The target was an integrase arm-type DNA-binding domain-containing protein from Gammaproteobacteria: MPRITRPLSPTEIKAAKPKEKEYTLCDGAGLELVIKPNGSKLWRLRYYRPLTKQRNMISFGSWPEMSLAEAREKRSEAKSLLLQSIDPQHVPAWNEEVQKPAQRKALRVFCCP

The starting binder was an antibody Fv, numbered sequentially along each chain: VH: QVQLVQSGAEVKKPGSSVKVSCKASGGSVNYYPISWVRQAPGQGLEWMGWIDPNFGIPNYAQKFQGRVIITADESSNTAYMELNSLKSEDTAVYYCAKEGDVDDDDDDFDTNEGLGIWGQGTMVTVSS VL: DIVLTQTPLSLPVSLGDQASISCRSSQSLLDENGFTLLHWYLQKPGQSPKLLIYKVSNRYSGVPDRFSGSGSGTDFTLKISRVEAEDLGVYFCSQSLYGNRDTFGAGTKLELK

Predicted starting complex, target first:
């Protein structure tokens, strides 16, 4: 059977249209682009926390403000952190993705309870 | 639905190694972690470890640390568990398993986390 | 490691009986997302384990409604409202709170009197 996941292209991302429900486009290795019903396109990373190995998911930017190449670089940064047993969620650069009040509902706050 | 088909039974001598394969069909080993669980004859279940499919980071139970190597090969859609320095107490059925499927739910934190899909098991016998 | 203690270890029944199996955890199984990560399996002779219940009370696909799970904190129960011949075998509870430290109970053998 062929692989069911292949890397995204910028053409695919530009062409993605909102639907009634949000959906995702997958680039592989946990990197996703979430297409919101309102048309927003948000970068998201799925990973396993380094100590507990529990699933986690962190939002870290928007298309087109953050390009596919930039999002892939963030994924590479996260891999480096995870190999060092550092949770990306706890690194200040990732915590600074929270925008001004108008976007708080659309973003996960980058601090754990 | 994903199916997991394992390699056949093996008889090994103490001190040797075994490598059990687990071929996935109907899905990709790169989407979901494949866990390894063993069961000695007449005994309970013992979790051995898994590999993080996103970054290739292995996660081993402390008991097996240093003796087990868990890998995945995307091109063949096959996961592997290699156990080295075999002892008679390593005689067991070795299973690969993955998390069970959940309904169409966009909440990525709402996984079932139970092992819903199991391979058929591979008997490994370690004897002189 | 989280110890799961099952009682009883053997449960003789007649067909049609109600059966109840207990699993006690050495610590809370509640994760940071509010889910309790306790699962139940049935293993019949010569077969792989089969998932029955995940996250305390959710029946897995194809599992009859005579199976139910309950509990919280450290105390969990699997109940079978009317035992059928196909229900005979060994039941295991399991926890997945930390993704690198899954453990299983010792098993409860459900068998005919």

The site combined a strand surface, where target Tyr48 lay among Arg46, Lys53 and Arg55, with the Ala29 loop and a helix carrying Lys79, Leu82 and Leu83. At the outset, heavy-chain CDR-H2 reached across Tyr48, the loop and the helix, while light-chain CDR-L3 ran along target residues 52 to 54. All structures and binding outcomes described here were computed, not measured.

Trial 1 combined heavy-chain p.Pro33Leu/p.Asp108Glu with light-chain p.Gly99Glu and ranked worse than the starting design. Pro33 and Asp108 had only brushed the target, whereas Gly99 had made a main-chain hydrogen bond with target Thr52. A side chain there may have disturbed that pairing, but the variant had no reliable pose to inspect.

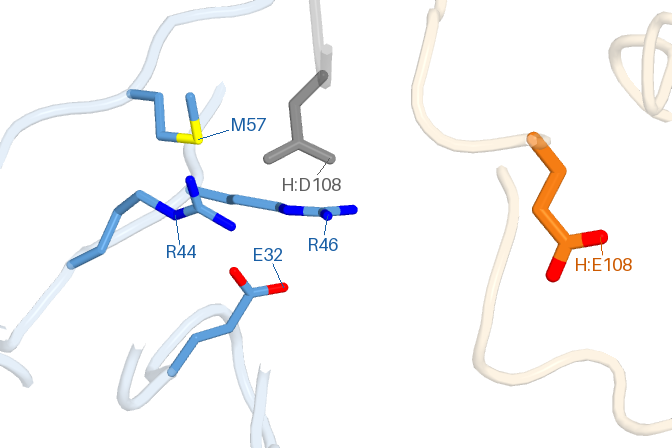
Heavy-chain p.Asp108Glu is overlaid on the earlier pose near target Arg44, Arg46 and Met57, with the old side chain gray, the new one orange and target residues blue. Each close-up shows one of several predicted models, with close polar atoms joined by dashes; some don't hold up in repeat predictions, and the text doesn't count them.

In trial 2, heavy-chain p.Trp50Phe/p.Asp52Asn with light-chain p.Gly99Asn also ranked worse. Both heavy-chain residues had rested against target Tyr48, so the variant shrank a ring and removed a charge there while again replacing the glycine. It could not be placed with confidence, leaving the cause open.

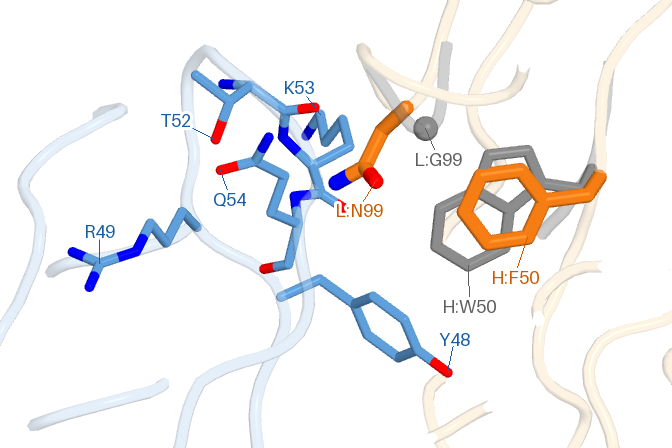
Light-chain p.Gly99Asn and heavy-chain p.Trp50Phe are overlaid on the earlier pose beside target Tyr48, Thr52 and Lys53.

Heavy-chain p.Phe55Pro/p.Glu99Ile/p.Asp106Phe, in trial 3, ranked worse. Phe55 had lain against target Lys79 and Leu82, and Glu99 had formed a salt bridge with target Arg55; Asp106 had no stable partner. No dependable pose emerged, though giving up both the ring and the charge pair was plausibly costly.

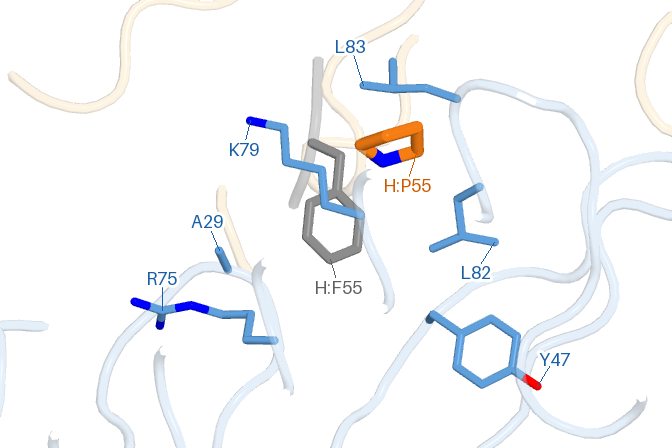
Heavy-chain p.Phe55Pro is shown with target Ala29, Lys79, Leu82 and Leu83.

Trial 4 introduced heavy-chain p.Asn54Arg/p.Asn59Lys, and the design ranked worse. Asn54 had touched target Ala29, and Asn59 had hydrogen-bonded to target Lys53. Added positive charge may have been repelled by this basic surface, although the pose was too uncertain to tell.

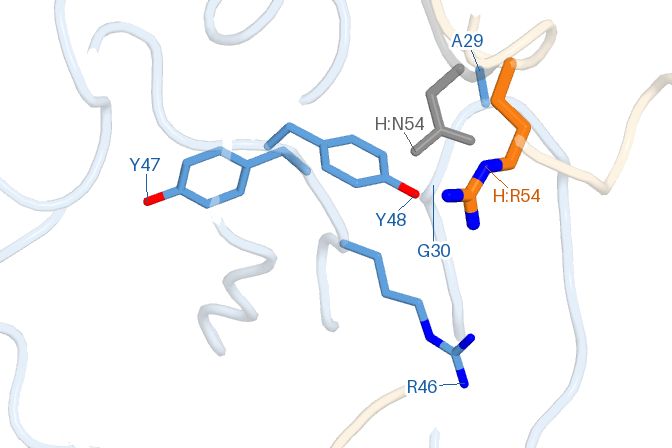
Heavy-chain p.Asn54Arg is overlaid on the earlier pose near target Ala29, Arg46 and Tyr48.

With heavy-chain p.Asn54His/p.Thr111Leu and light-chain p.Glu32Ser, trial 5 ranked about level with the starting design, which remained the current lead. His54 met target Ala29 just as asparagine had, and Leu111 settled against target Gln54 and Arg55, where threonine had made only a glancing contact. Ser32 lost the salt bridge to target Arg49. In the shifted pose, gains and losses may have cancelled.

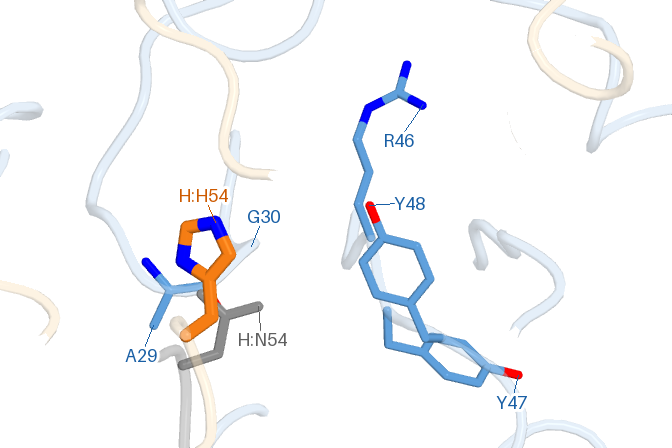
Heavy-chain p.Asn54His is shown with target Ala29, Gly30 and Tyr48.

Trial 6, heavy-chain p.Ile34Thr/p.Asn54Phe with light-chain p.Tyr98Asn, ranked better and became the current lead. Where Asn54 had reached only target Ala29, the phenyl ring also covered Gly30, Arg46, Tyr47 and Tyr48. Heavy-chain residue 34 stayed out of contact, and light-chain residue 98 traded packing on target Thr52 for a graze of Leu51. As the pose moved, heavy-chain Tyr31 gained a backbone hydrogen bond to target Tyr48, and heavy-chain Glu99 lost its salt bridge. Burying a flat, nonpolar ring between loop and strand was the likeliest benefit, though it was not tested alone.

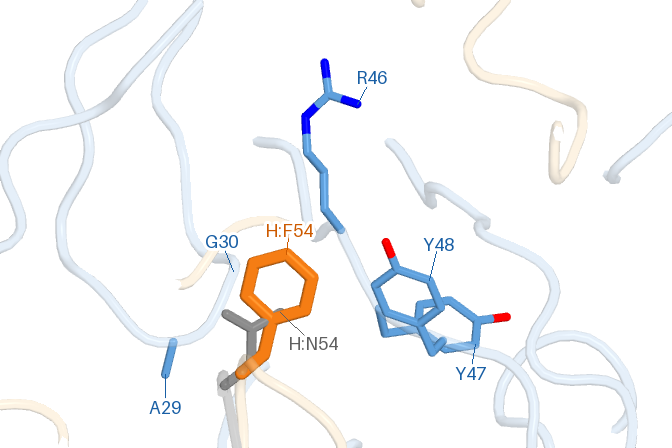
Heavy-chain p.Asn54Phe is shown with target Ala29, Gly30, Arg46, Tyr47 and Tyr48.

For trial 7, heavy-chain p.Trp50Tyr/p.Asp52Val ranked far worse than the current lead. Trp50 had spanned target Tyr48 and Lys53, while Asp52 had only skimmed Tyr48. The variant gave no credible pose. As in trial 2, a smaller ring may have covered too little, but residue 52 changed both times as well.

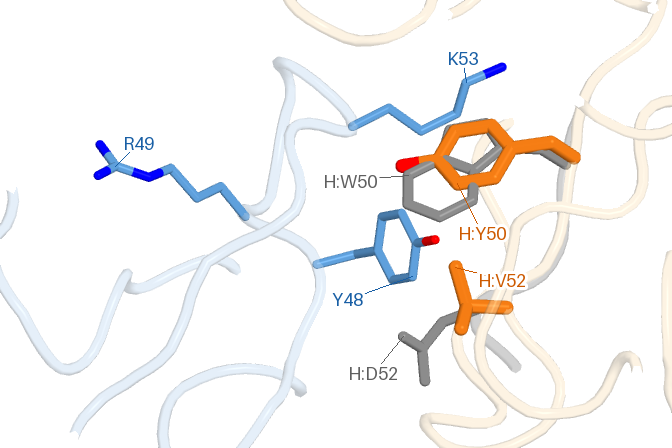
Heavy-chain p.Trp50Tyr/p.Asp52Val is overlaid on the earlier pose beside target Tyr48, Arg49 and Lys53.

Trial 8 made heavy-chain p.Tyr31Ile/p.Asp110Ser and ranked better, so both changes were carried forward. Ile31, in CDR-H1, kept the backbone hydrogen bond to target Tyr48 but gave up the tyrosine's packing on Arg3. Ser110, like the aspartate, hardly reached target Arg55. The pose shifted, but these contacts did not explain the improvement.

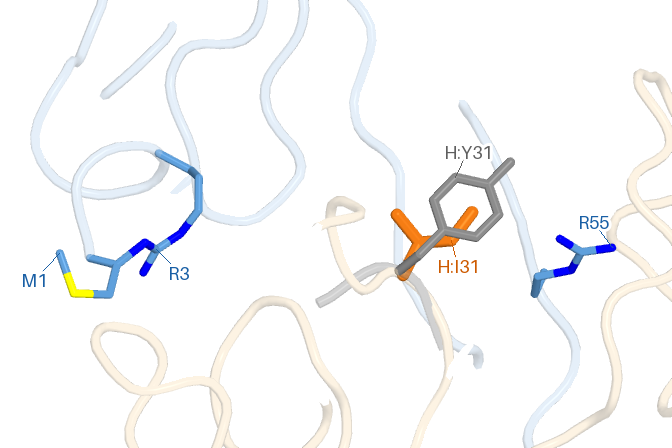
Heavy-chain p.Tyr31Ile is shown with target Met1, Arg3 and Arg55.

Heavy-chain p.Phe109Arg and light-chain p.Asp31Glu, paired in trial 9, ranked worse. Phe109, in CDR-H3, had leaned on target Arg46 and Arg55, whereas the arginine found no lasting contact. Light-chain residue 31 remained marginal to target Gln54. An aromatic face probably suited those arginines better than another positive charge, and the return of the salt bridge from heavy-chain Glu99 to Arg55 did not compensate.

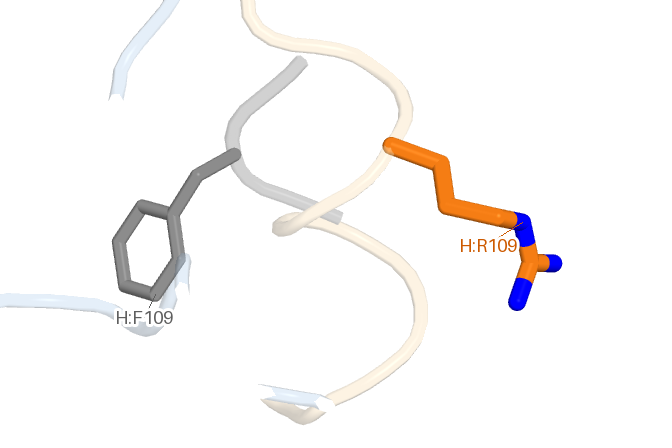
Heavy-chain p.Phe109Arg is shown with the old binder laid onto the new pose and no target residue near enough to draw.

In trial 10, heavy-chain p.Phe54Thr with light-chain p.Glu32Phe ranked far worse, and no pose could be trusted. Threonine was presumably too short to fill the space Phe54 had occupied between target Ala29 and Tyr48. Glu32 had by then been peripheral to target Arg49 and Gln54, although a bulky replacement could also have hurt.

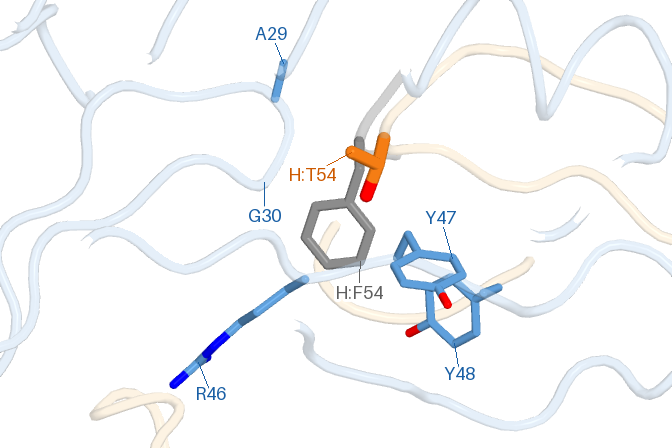
Heavy-chain p.Phe54Thr is shown with target Ala29, Gly30, Arg46 and Tyr48.

Trial 11 joined heavy-chain p.Asp106Trp to light-chain p.Glu32Ser; it ranked better and took over as the current lead. Asp106 had made no consistent contact, but in the shifted pose the tryptophan lay across target Arg46, Tyr48, Arg55, Asn56 and Met57. It also made a hydrogen bond to Tyr48 and a backbone hydrogen bond to Arg55. Ser32 only grazed target Gln54. The indole, which offers both a broad face for arginines and a hydrogen-bond donor, probably supplied most of the gain.

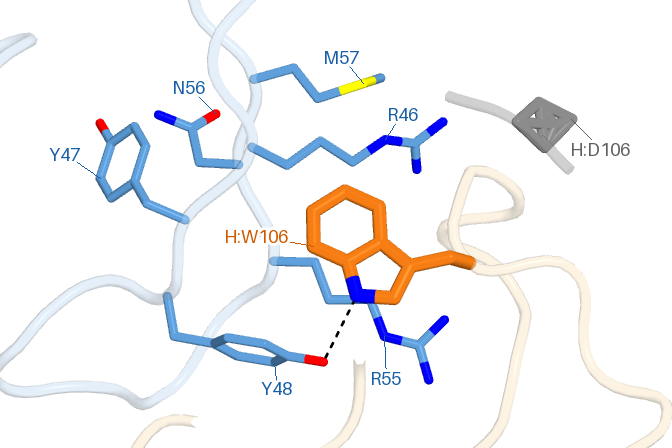
Heavy-chain p.Asp106Trp is shown with the old binder laid onto the new pose, beside target Arg46, Tyr48, Arg55 and Met57.

Heavy-chain p.Phe54His with light-chain p.Asn98Pro ranked far worse in trial 12. The smaller, more polar imidazole kept target Ala29, Gly30 and Tyr48 but lost Arg46 and Tyr47. Pro98 brushed target Thr52 instead of Leu51. Light-chain Gly99 lost its main-chain hydrogen bond to target Leu51, and heavy-chain Trp106 its hydrogen bond to Tyr48. Either change might have unsettled the interface.

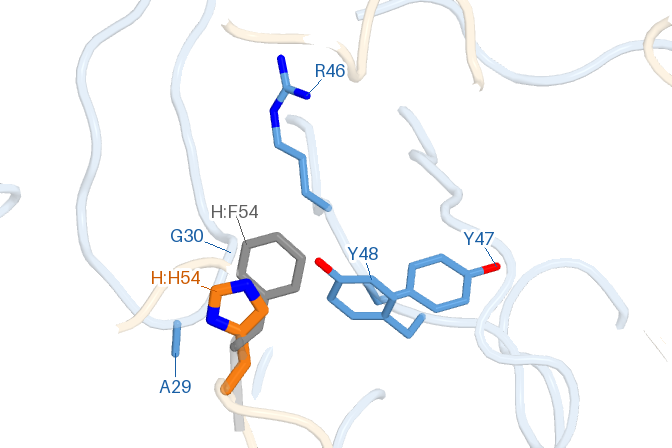
Heavy-chain p.Phe54His is shown with target Ala29, Gly30, Arg46, Tyr47 and Tyr48.

Trial 13, heavy-chain p.Phe54Glu/p.Phe55Ala, ranked far worse. Glu54 formed salt bridges with target Arg3 and Arg46 but retained only Ala29 of the ring's packing partners. Phe55 had covered target Ala29, Arg75, Lys79 and Leu82, whereas alanine offered just a backbone hydrogen bond to Lys79. Heavy-chain Ile31 and Trp106 both lost their hydrogen bonds to target Tyr48. The new charge pairs apparently could not replace the aromatic packing.

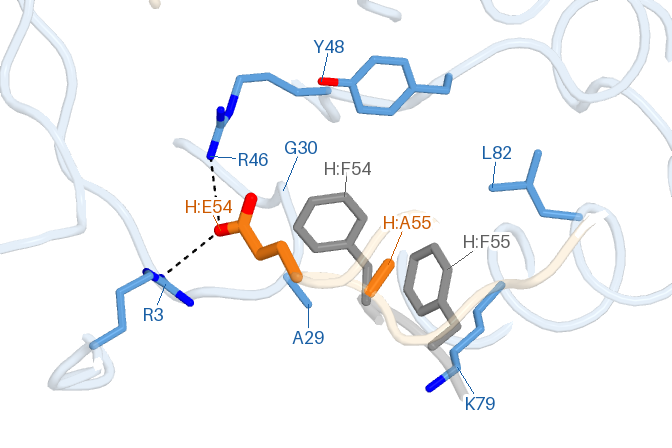
Heavy-chain p.Phe54Glu/p.Phe55Ala is shown with target Arg3, Ala29, Arg46, Lys79 and Leu82.

In trial 14, heavy-chain p.Phe55Leu/p.Thr111Val ranked far worse and yielded no convincing pose. Thr111 had scarcely met target Arg55, so suspicion fell mainly on residue 55. Leucine kept the hydrophobic character, but may have lacked the reach and flat face that let phenylalanine bridge the target's Ala29 loop and helix.

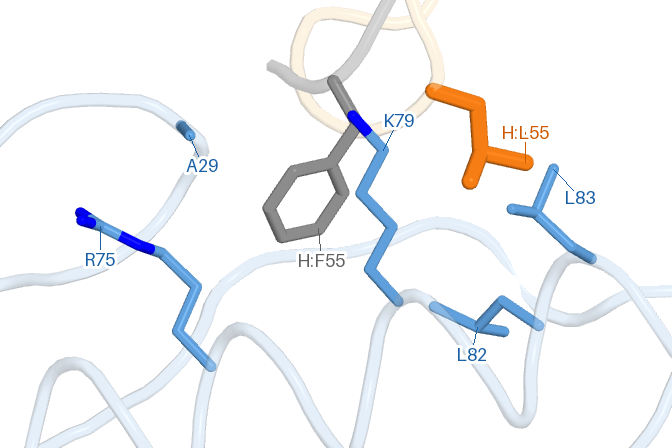
Heavy-chain p.Phe55Leu is shown with target Ala29, Arg75, Lys79 and Leu82.

The best design overall was that of trial 11: VH: QVQLVQSGAEVKKPGSSVKVSCKASGGSVNIYPTSWVRQAPGQGLEWMGWIDPFFGIPNYAQKFQGRVIITADESSNTAYMELNSLKSEDTAVYYCAKEGDVDDDWDDFSTNEGLGIWGQGTMVTVSS VL: DIVLTQTPLSLPVSLGDQASISCRSSQSLLDSNGFTLLHWYLQKPGQSPKLLIYKVSNRYSGVPDRFSGSGSGTDFTLKISRVEAEDLGVYFCSQSLNGNRDTFGAGTKLELK

It carried heavy-chain p.Tyr31Ile/p.Ile34Thr/p.Asn54Phe/p.Asp106Trp/p.Asp110Ser and light-chain p.Glu32Ser/p.Tyr98Asn. It ranked far better than the start, with moderate confidence in its predicted interface.

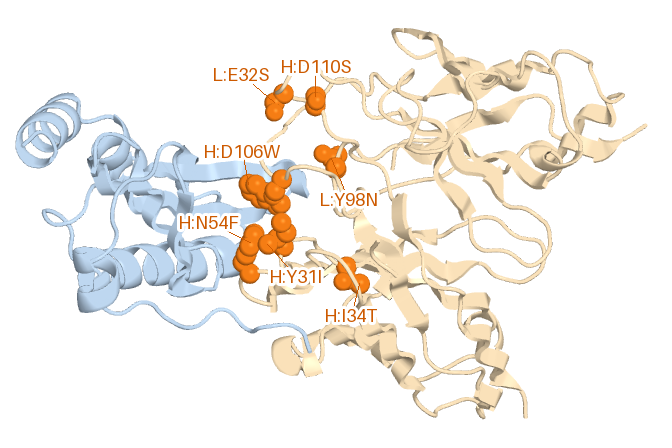
The whole final complex is shown with the target pale blue, the binder pale orange and the side chains that differ from the start as orange spheres.

For this target, the predictions favored large aromatic side chains on the heavy chain: Trp50 against target Tyr48 and Lys53, Phe54 between the Ala29 loop and the strand, Phe55 against the helix, Trp106 across Arg46, Tyr48 and Arg55, and Phe109 on Arg55. Nonpolar heavy-chain Ile57 covered target Leu82 and Leu83. Acidic residues complemented the rings, with heavy-chain Glu99 pairing with target Lys53 and Asp107 with Arg46. Backbone hydrogen bonds tied heavy-chain Ile31 to target Tyr48 and light-chain Gly99 to Leu51, whereas the starting salt bridge from light-chain Glu32 appeared dispensable.

Because changes always came in groups, each single-position preference remained an inference. With that caveat, the predictions favored keeping glycine at light-chain 99, avoiding added positive charge opposite the target's arginines and lysines, and not trading the interface rings for smaller or charged side chains, even ones that could form salt bridges.